User: The target is a DUF4240 domain-containing protein from Actinomycetes.

Target sequence: MTDDGRRDLARMRASARVWPELRCEPGPDAGFPEDVNFERRAEVLRALQHDRRPGDLELVRWLLAQEVAQCRRSWGLAEETQLAGYLLAEYRQVEDVWLQWDLKSANFDTQCGYDGLYLVAAGVTATIEFVRASEHADRDAVLAYLHNADGVPEWSEPELAAWFAARREWFPATPG

Starting minibinder sequence: MTKGEKLAKKLKKHYDFQKKKNNKPPNEEIEEIIELIENAEDDEEVEDIAEEHFKGAFPGTYKAVKEFLK

Predicted structure:
């Protein structure tokens, strides 16, 4: 985490008009992700890791949406992309299942390696009930994904709790 | 089916989904790696293929392969 990341975070908290400065933006860099602002957003995400606040929900949603756009233009899953998903997961909002699904399905590597438990961060039962009641275009795909071959939920509430404990160790709030 | 054949089937489903949903162009590198995994003789060969070909460019997939083999 750098002073530039902390400075950008402070600016973004102060005004949403700053956010487009860090948007996913195409670049001509052959062999690398097509996003000139990827590193700059990564620094903001690392600053948020160590100073996340209740008021940051919409900012974290916006940052993860930029990671989705980046992943759709590339083939890989970066550590800071997973960090963005984790930061959002800690807010425990059922409606964020759709943004988490957008990331999970964004490219080959996210589909293979982005944890399905991100989708049920608000609770396994709560998320399934929310998805079942929704009119979202991805409703049926997500509902099917959340169940195993026997038609029961793929994950349990204890598995979700253990997953959060592991994610908190991997992305600790305290530096170091 | 061998673990290599099972894994290749899963990876191919994900690869095909990406081509359909996100209109991704064919990626011959991924196709060739999936074929190598399908034809692997044992779990050790599957892990070696994944380490050589996924670890650098597709680290999420590399992680998923290692978890599958446990």
């Amino acid at each position: 985490m750098t002073d530039d990341g902390r400075r950008d975070l402070a600016r973004m908290r102060a005004s949403a008009r700053v956010w487009p400065e860090l948007r996913c933006e195409p670049g001509p860099d052959a062999g690398f992700p097509e996003d000139v602002n990827f590193e700059r957003r990564a620094e903001v995400l690392r600053a948020l890791q160590h100073d996340r606040r209740p008021g940051d929900l919409e900012l974290v949603r916006w940052l993860l949406a930029q990671e989705v756009a980046q992943c759709r233009r590339s083939w890989g899953l970066a550590e800071e992309t997973q960090l963005a998903g984790y930061l959002l997961a800690e807010y425990r909002q059922v409606e964020d299942v759709w943004l988490q699904w957008d990331l999970k399905s964004a490219n080959f590597d996210t589909q293979c390696g982005y944890d399905g438990l991100y989708l049920v961060a608000a609770g396994v039962t709560a998320t399934i009930e929310f998805v079942r009641a929704s009119e979202h275009a991805d409703r049926d795909a997500v509902l099917a994904y959340l169940h195993n071959a026997d038609g029961v939920p793929e994950w349990s509430e204890p598995e979700l709790a253990a997953w959060f404990a592991a994610r908190r160790e991997w992305f600790p709030a305290t530096p170091g | 089916m061998t673990k290599g054949e099972k894994l290749a089937k899963k990876l191919k489903k994900h690869y095909d989904f990406q081509k359909k949903k996100n209109n991704k162009p064919p990626n011959e590198e991924i196709e060739e790696i999936i074929e190598l995994i399908e034809n692997a003789e044992d779990d050790e060969e599957v892990e070696d293929i994944a380490e050589e070909h996924f670890k650098g460019a597709f680290p999420g997939t590399y992680k998923a392969v290692k978890e599958f083999l446990k």

Reply: All structures and binding effects discussed here are computed predictions, not experimental measurements.

User: What does I30V+K63Q do? In the binder, I30 on helix 2 rests against target W75 and F108, while K63 on helix 4 hydrogen-bonds to the backbone of target G113 and forms a salt bridge with D115.

Reply: The pair is predicted to be harmful. V30 reaches only F108, and Q63 has no stable partner. Either the reduced packing or the lost polar contacts could be responsible. The starting design remains the template, the best design so far, on which each variant is built.

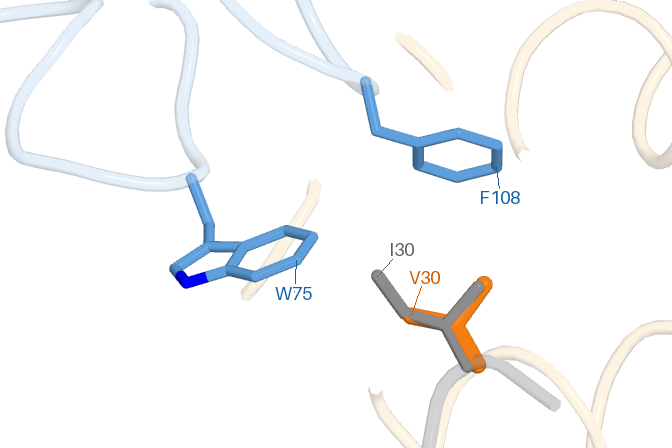
I30V beside target W75 and F108, with the old side chain gray, the new one orange and target residues blue. The close-ups each come from a single predicted structure, whose polar contacts are dashed; the discussion ignores those that don't recur across predictions.

User: And T61Y? Binder T61, on helix 4, touches target F108 and C112 and hydrogen-bonds to D109 through both backbone and side chain.

Reply: This mutation is predicted to be very harmful. No reliable binding pose emerges, possibly because the tyrosine ring is too large for the space threonine fills.

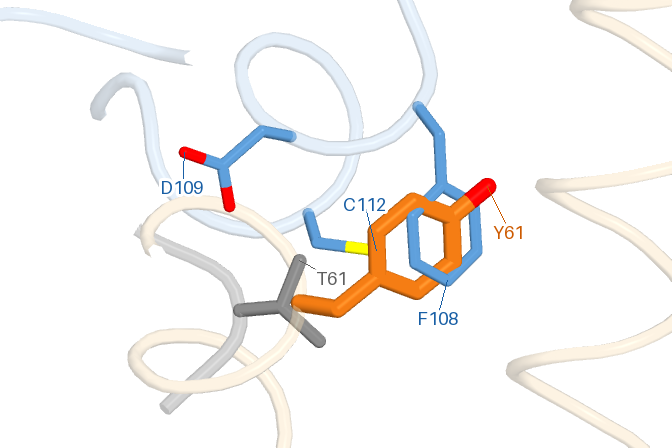
T61Y overlaid on the template's pose, near target F108, D109 and C112.

User: Binder F17, on helix 1, lies against target S105 and Q111. How does F17S fare?

Reply: It is predicted to be harmful. S17 only grazes Q111, and although binder K21 gains a hydrogen bond to S105, binder N22 and K24 lose bonds to the target backbone. Serine probably covers too little of this surface.

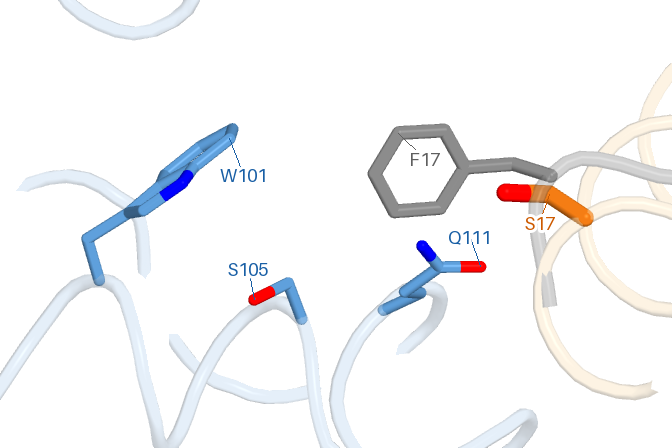
F17S with target W101, S105 and Q111.

User: What about T61Q+K63Y, replacing the threonine at target F108, D109 and C112 and the lysine at G113 and D115?

Reply: Together they are predicted to be severely harmful. The binder cannot be placed with confidence, so there are no contacts to interpret. A longer residue at 61 and the missing charge at 63 may both contribute.

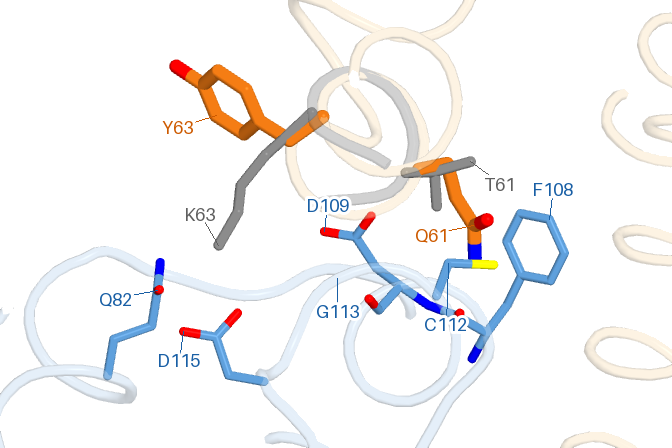
T61Q+K63Y overlaid on the template's pose, near target F108, D109, C112, G113 and D115.

User: F17Y+A57F alters the ring against target S105 and Q111, plus a helix 3 alanine that just brushes target G76. What happens?

Reply: The variant is predicted to be harmful. Y17 keeps the same partners and F57 still hardly reaches G76, so the contacts do not explain the result.

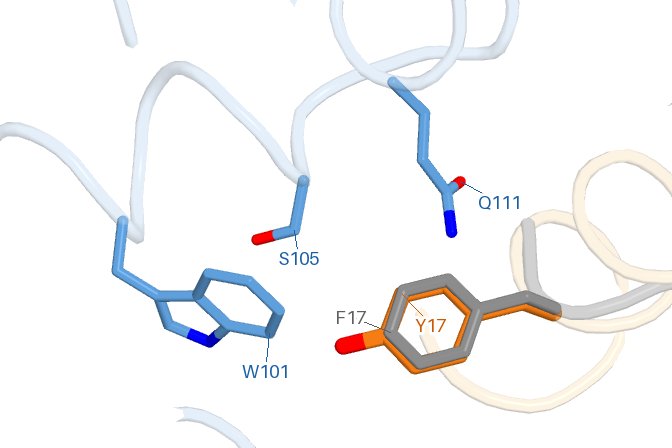
The F17Y mutation of this pair, with target W101, S105 and Q111.

User: And F17Y alone, at that same contact with target S105 and Q111?

Reply: By itself it is also predicted to be harmful. Here Y17 holds Q111 but not S105. The added hydroxyl may be awkward on a patch that suits a nonpolar ring.

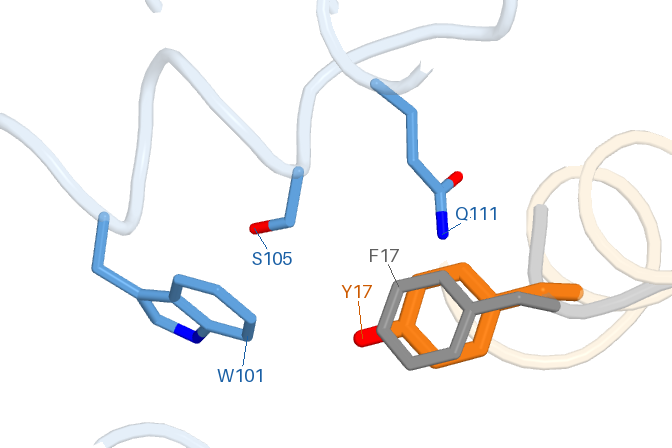
F17Y with target W101, S105 and Q111.

User: What does I30M do to the isoleucine that touches target W75 and F108?

Reply: Methionine here is predicted to be strongly harmful. Like valine, it keeps F108 and loses W75. Isoleucine's shape may fit best, though the contacts alone do not account for so large an effect.

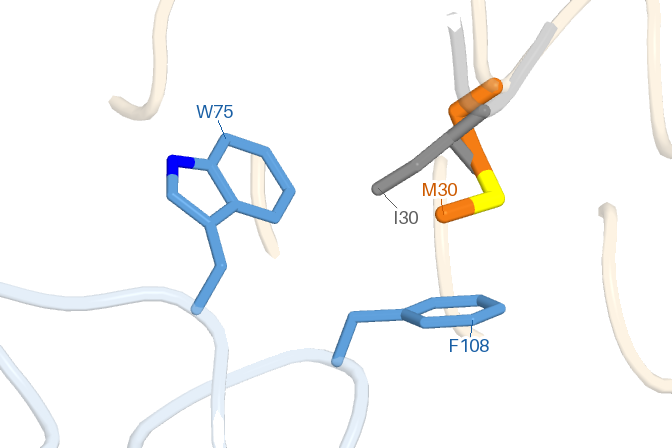
I30M with target W75 and F108.

User: Binder K24, in a loop, hydrogen-bonds to the backbone of target R72 and S74 and leans on W75 and N107. What about K24Y?

Reply: That swap is predicted to be harmful. Y24 contacts target W75, N107 and F108, but the backbone bonds disappear, as does the bond from binder H14 to target Q111. A rigid ring may disturb the neighboring fit.

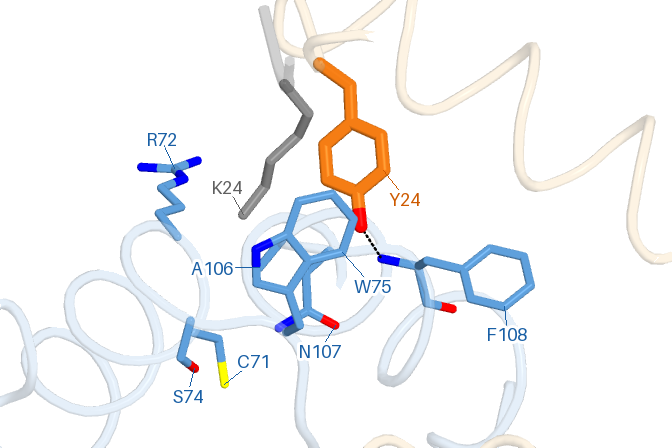
K24Y with target R72, S74, W75, N107 and F108.

User: G4S+H14A changes helix 1. Binder G4 has no lasting target contact, while H14 touches target F108, Q111 and C112 and hydrogen-bonds to Q111. What is the result?

Reply: This pair is predicted to be helpful, and it becomes the template. A14 touches only Q111, which binder Q18 now also packs against, and binder K63 comes near the like charge of target R167. A small residue at 14 may let the helix settle better, but its effect cannot be separated from that of G4S.

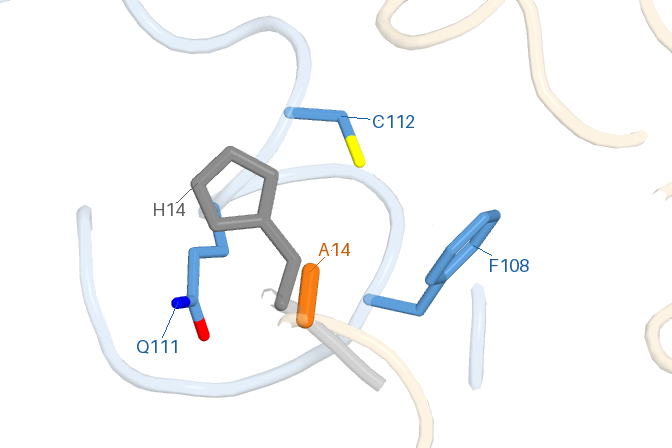
H14A with target F108, Q111 and C112.

User: How about Q18Y+P59N? Binder Q18, on helix 1, touches target N107, F108 and Q111 and hydrogen-bonds to Q111 and the backbone of S105 and N107. Binder P59, on helix 4, skims target L77 and D109.

Reply: The combination is predicted to be harmful. Y18 lies against target A106, N107 and F108 without glutamine's hydrogen bonds, and the N59 backbone bonds to D109. Binder K21 gains a salt bridge with target D102 but nears the positive R72. The bulky ring may shift helix 1, though losing proline could matter too.

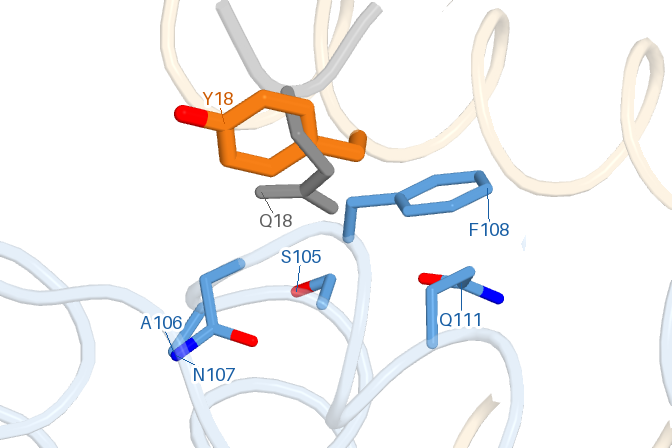
Q18Y with target S105, A106, N107, F108 and Q111.

User: A14H+T61M restores histidine beside target Q111 and replaces the threonine at target F108, D109 and C112. How does it do?

Reply: It is predicted to be very harmful, and no dependable pose results. Histidine was compatible with the starting pose, so suspicion falls more on the long methionine, although neither mutation is isolated.

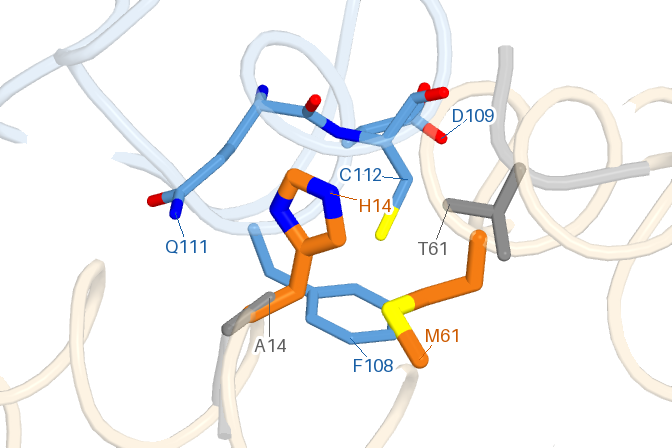
A14H+T61M overlaid on the template's pose, near target F108, D109, Q111 and C112.

User: And E31D+T61F? Binder E31, on helix 2, has no regular target partner, and T61 sits against target F108, D109 and C112.

Reply: These mutations are predicted to be strongly harmful. F61 retains the F108 and C112 contacts and the backbone bond to D109, but lacks the side-chain bond. Binder K63 gains a bond to target G113, while binder E67 approaches the similarly negative target D115. D31 stays out of contact, so crowding by the ring is a plausible but unproven cause.

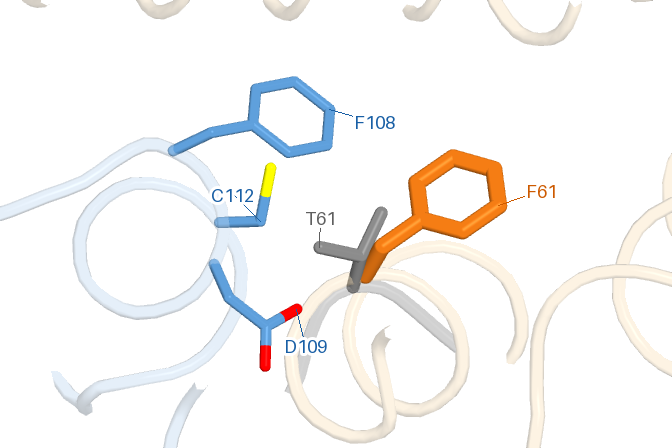
T61F with target F108, D109 and C112.

User: What does Q18M do, given glutamine's hydrogen bonds to target S105, N107 and Q111?

Reply: It is predicted to be harmless, with about no change, and the template stays. M18 gives up those bonds and nestles against target W75, N107 and F108. Nonpolar packing probably compensates.

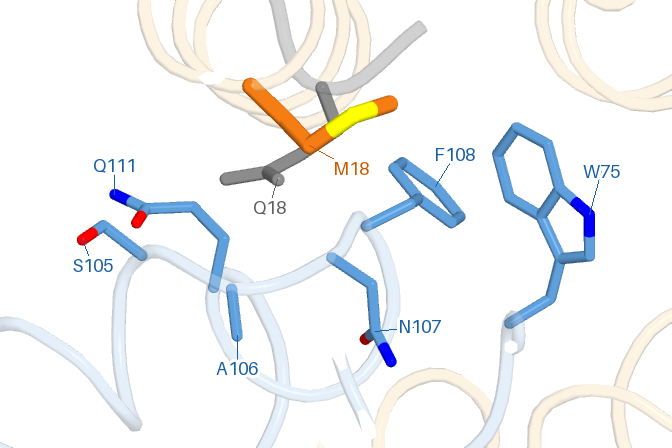
Q18M with target W75, S105, N107, F108 and Q111.

User: In this template, binder K24 touches target W75 and bonds to the S74 backbone. What about K24M?

Reply: The mutation is predicted to be helpful and joins the template. M24 keeps W75 and drops the hydrogen bond. A flexible, uncharged chain likely suits the tryptophan ring without tyrosine's rigid bulk.

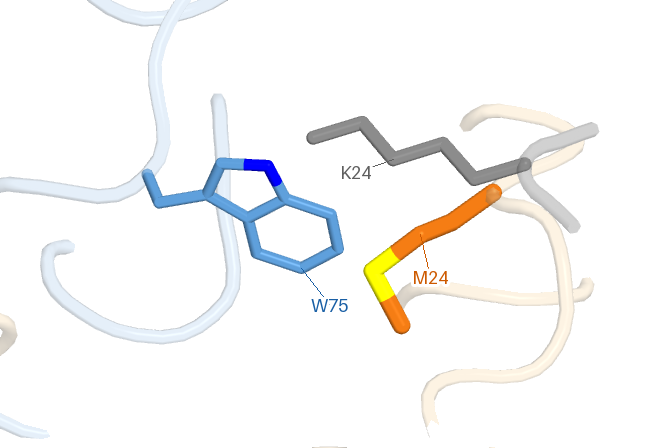
K24M beside target W75, with the previous binder overlaid on the new pose.

User: Binder A14 touches target Q111, and binder loop residue N27 touches target W75. How does A14Y+N27V fare?

Reply: This variant is predicted to be severely harmful. Its placement on the target is uncertain. Tyrosine may overfill position 14, or valine may distort the loop.

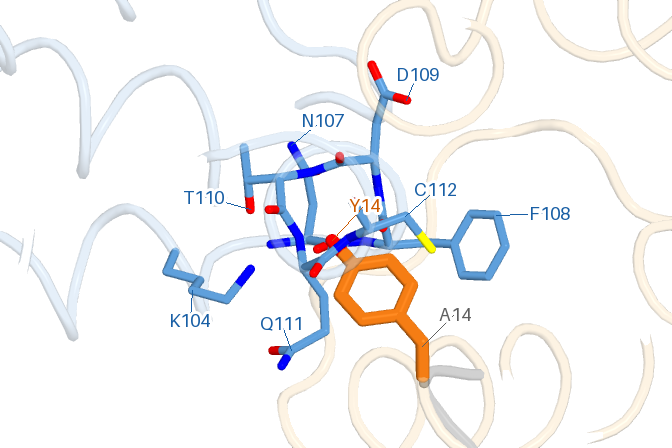
A14Y overlaid on the template's pose, near target N107, F108, Q111 and C112.

User: What about N39S+T61I? Binder N39, on helix 2, makes no persistent target contact, while T61 still touches target F108 and C112 and bonds to D109.

Reply: The pair is predicted to be helpful, and both mutations enter the template. I61 fits against F108, D109 and C112 and keeps the backbone bond, while S39 stays off the interface. Binder A14, P59 and K63 gain contacts with target F108, G76 and G113 respectively, and binder F58 loses F108 and D109. Isoleucine branches at the beta carbon as threonine does, so it may preserve the fit while adding nonpolar surface. N39S could also contribute.

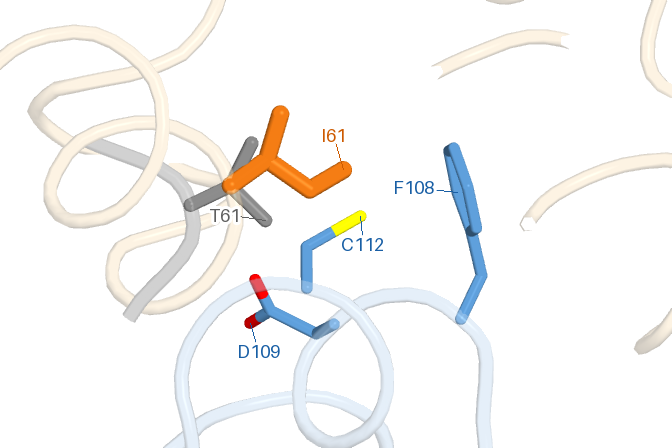
T61I with target F108, D109 and C112.

User: Binder Q18 now bonds to target S105 and Q111 and touches N107 and F108, while M24 rests on target W75. What does Q18M+M24Q do?

Reply: Changing both is predicted to be very harmful. M18 keeps its neighbors without hydrogen bonds, and Q24 scarcely meets W75. Binder F17, K21 and N22 lose contacts with target W101, D138 and S105 respectively. Q18M was neutral earlier, which points toward the polar residue at 24, but that was on a different template.

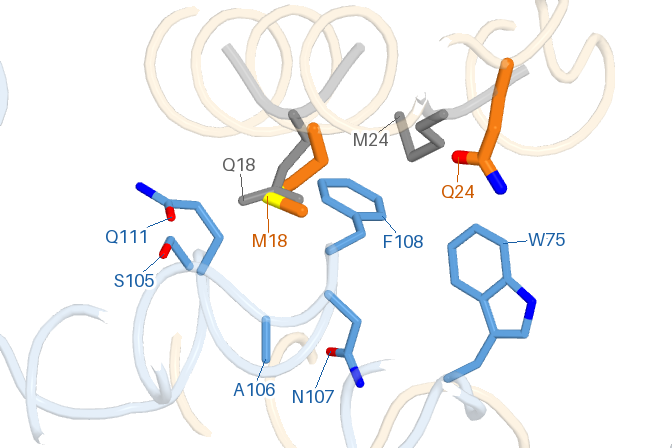
Q18M+M24Q with target W75, S105, N107, F108 and Q111.

User: And Q18I, replacing the same glutamine bonded to target S105 and Q111?

Reply: Isoleucine here is predicted to be harmful. It touches target S105, N107, F108 and Q111 but forms no hydrogen bonds. Binder F58 regains target D109, and binder P59 loses target G76. A branched chain may be less able than methionine to adapt and offset the missing bonds.

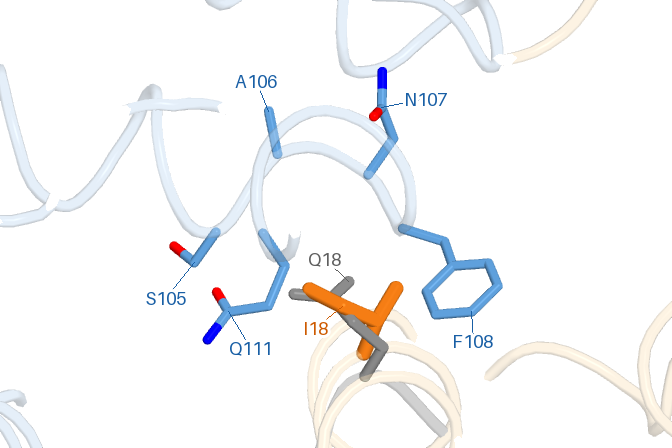
Q18I with target S105, N107, F108 and Q111.

User: Which design is best overall?

Reply: The one carrying G4S+H14A+K24M+N39S+T61I. It is predicted to bind far better than the starting design, with a confidently modelled interface.

Final sequence: MTKSEKLAKKLKKAYDFQKKKNNMPPNEEIEEIIELIESAEDDEEVEDIAEEHFKGAFPGIYKAVKEFLK

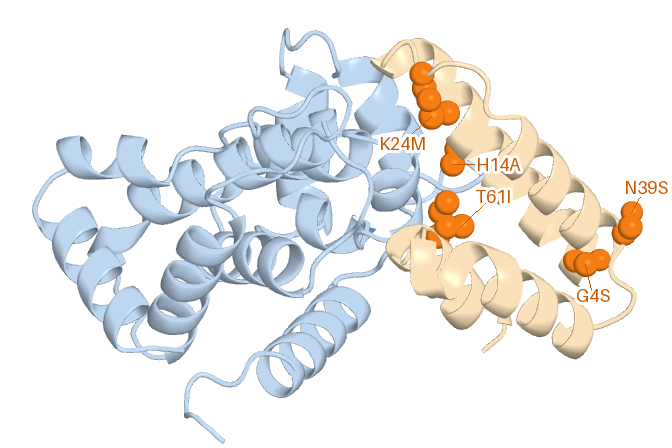
The whole final complex, with the target pale blue, the binder pale orange and side chains that differ from the start as orange spheres.

User: What does this target want from a binder?

Reply: The predictions favor closely fitted nonpolar packing around target F108, W75 and C112. Binder A14, Y15, I30 and I61 surround F108, binder M24 and F58 cover W75, and binder I61 and A64 meet C112. Single mutations support phenylalanine at 17, methionine at 24 and isoleucine at 30. Paired mutations suggest a small residue at 14 and a compact, beta-branched one at 61.

The favored design also keeps polar anchors. Binder Q18 and N22 bond to the target backbone around S105, the binder backbone at 60 and 61 bonds to target D109, and binder K21 and K63 pair with target D138 and D115. Glutamine suits position 18, though methionine is tolerated on one template.

Above all, the predictions argue against aromatic or long side chains at 61 and methionine at 30. They also disfavor serine or tyrosine at 17, isoleucine at 18 and tyrosine at 24, and, less certainly, tyrosine at 14 or 18 and glutamine at 24.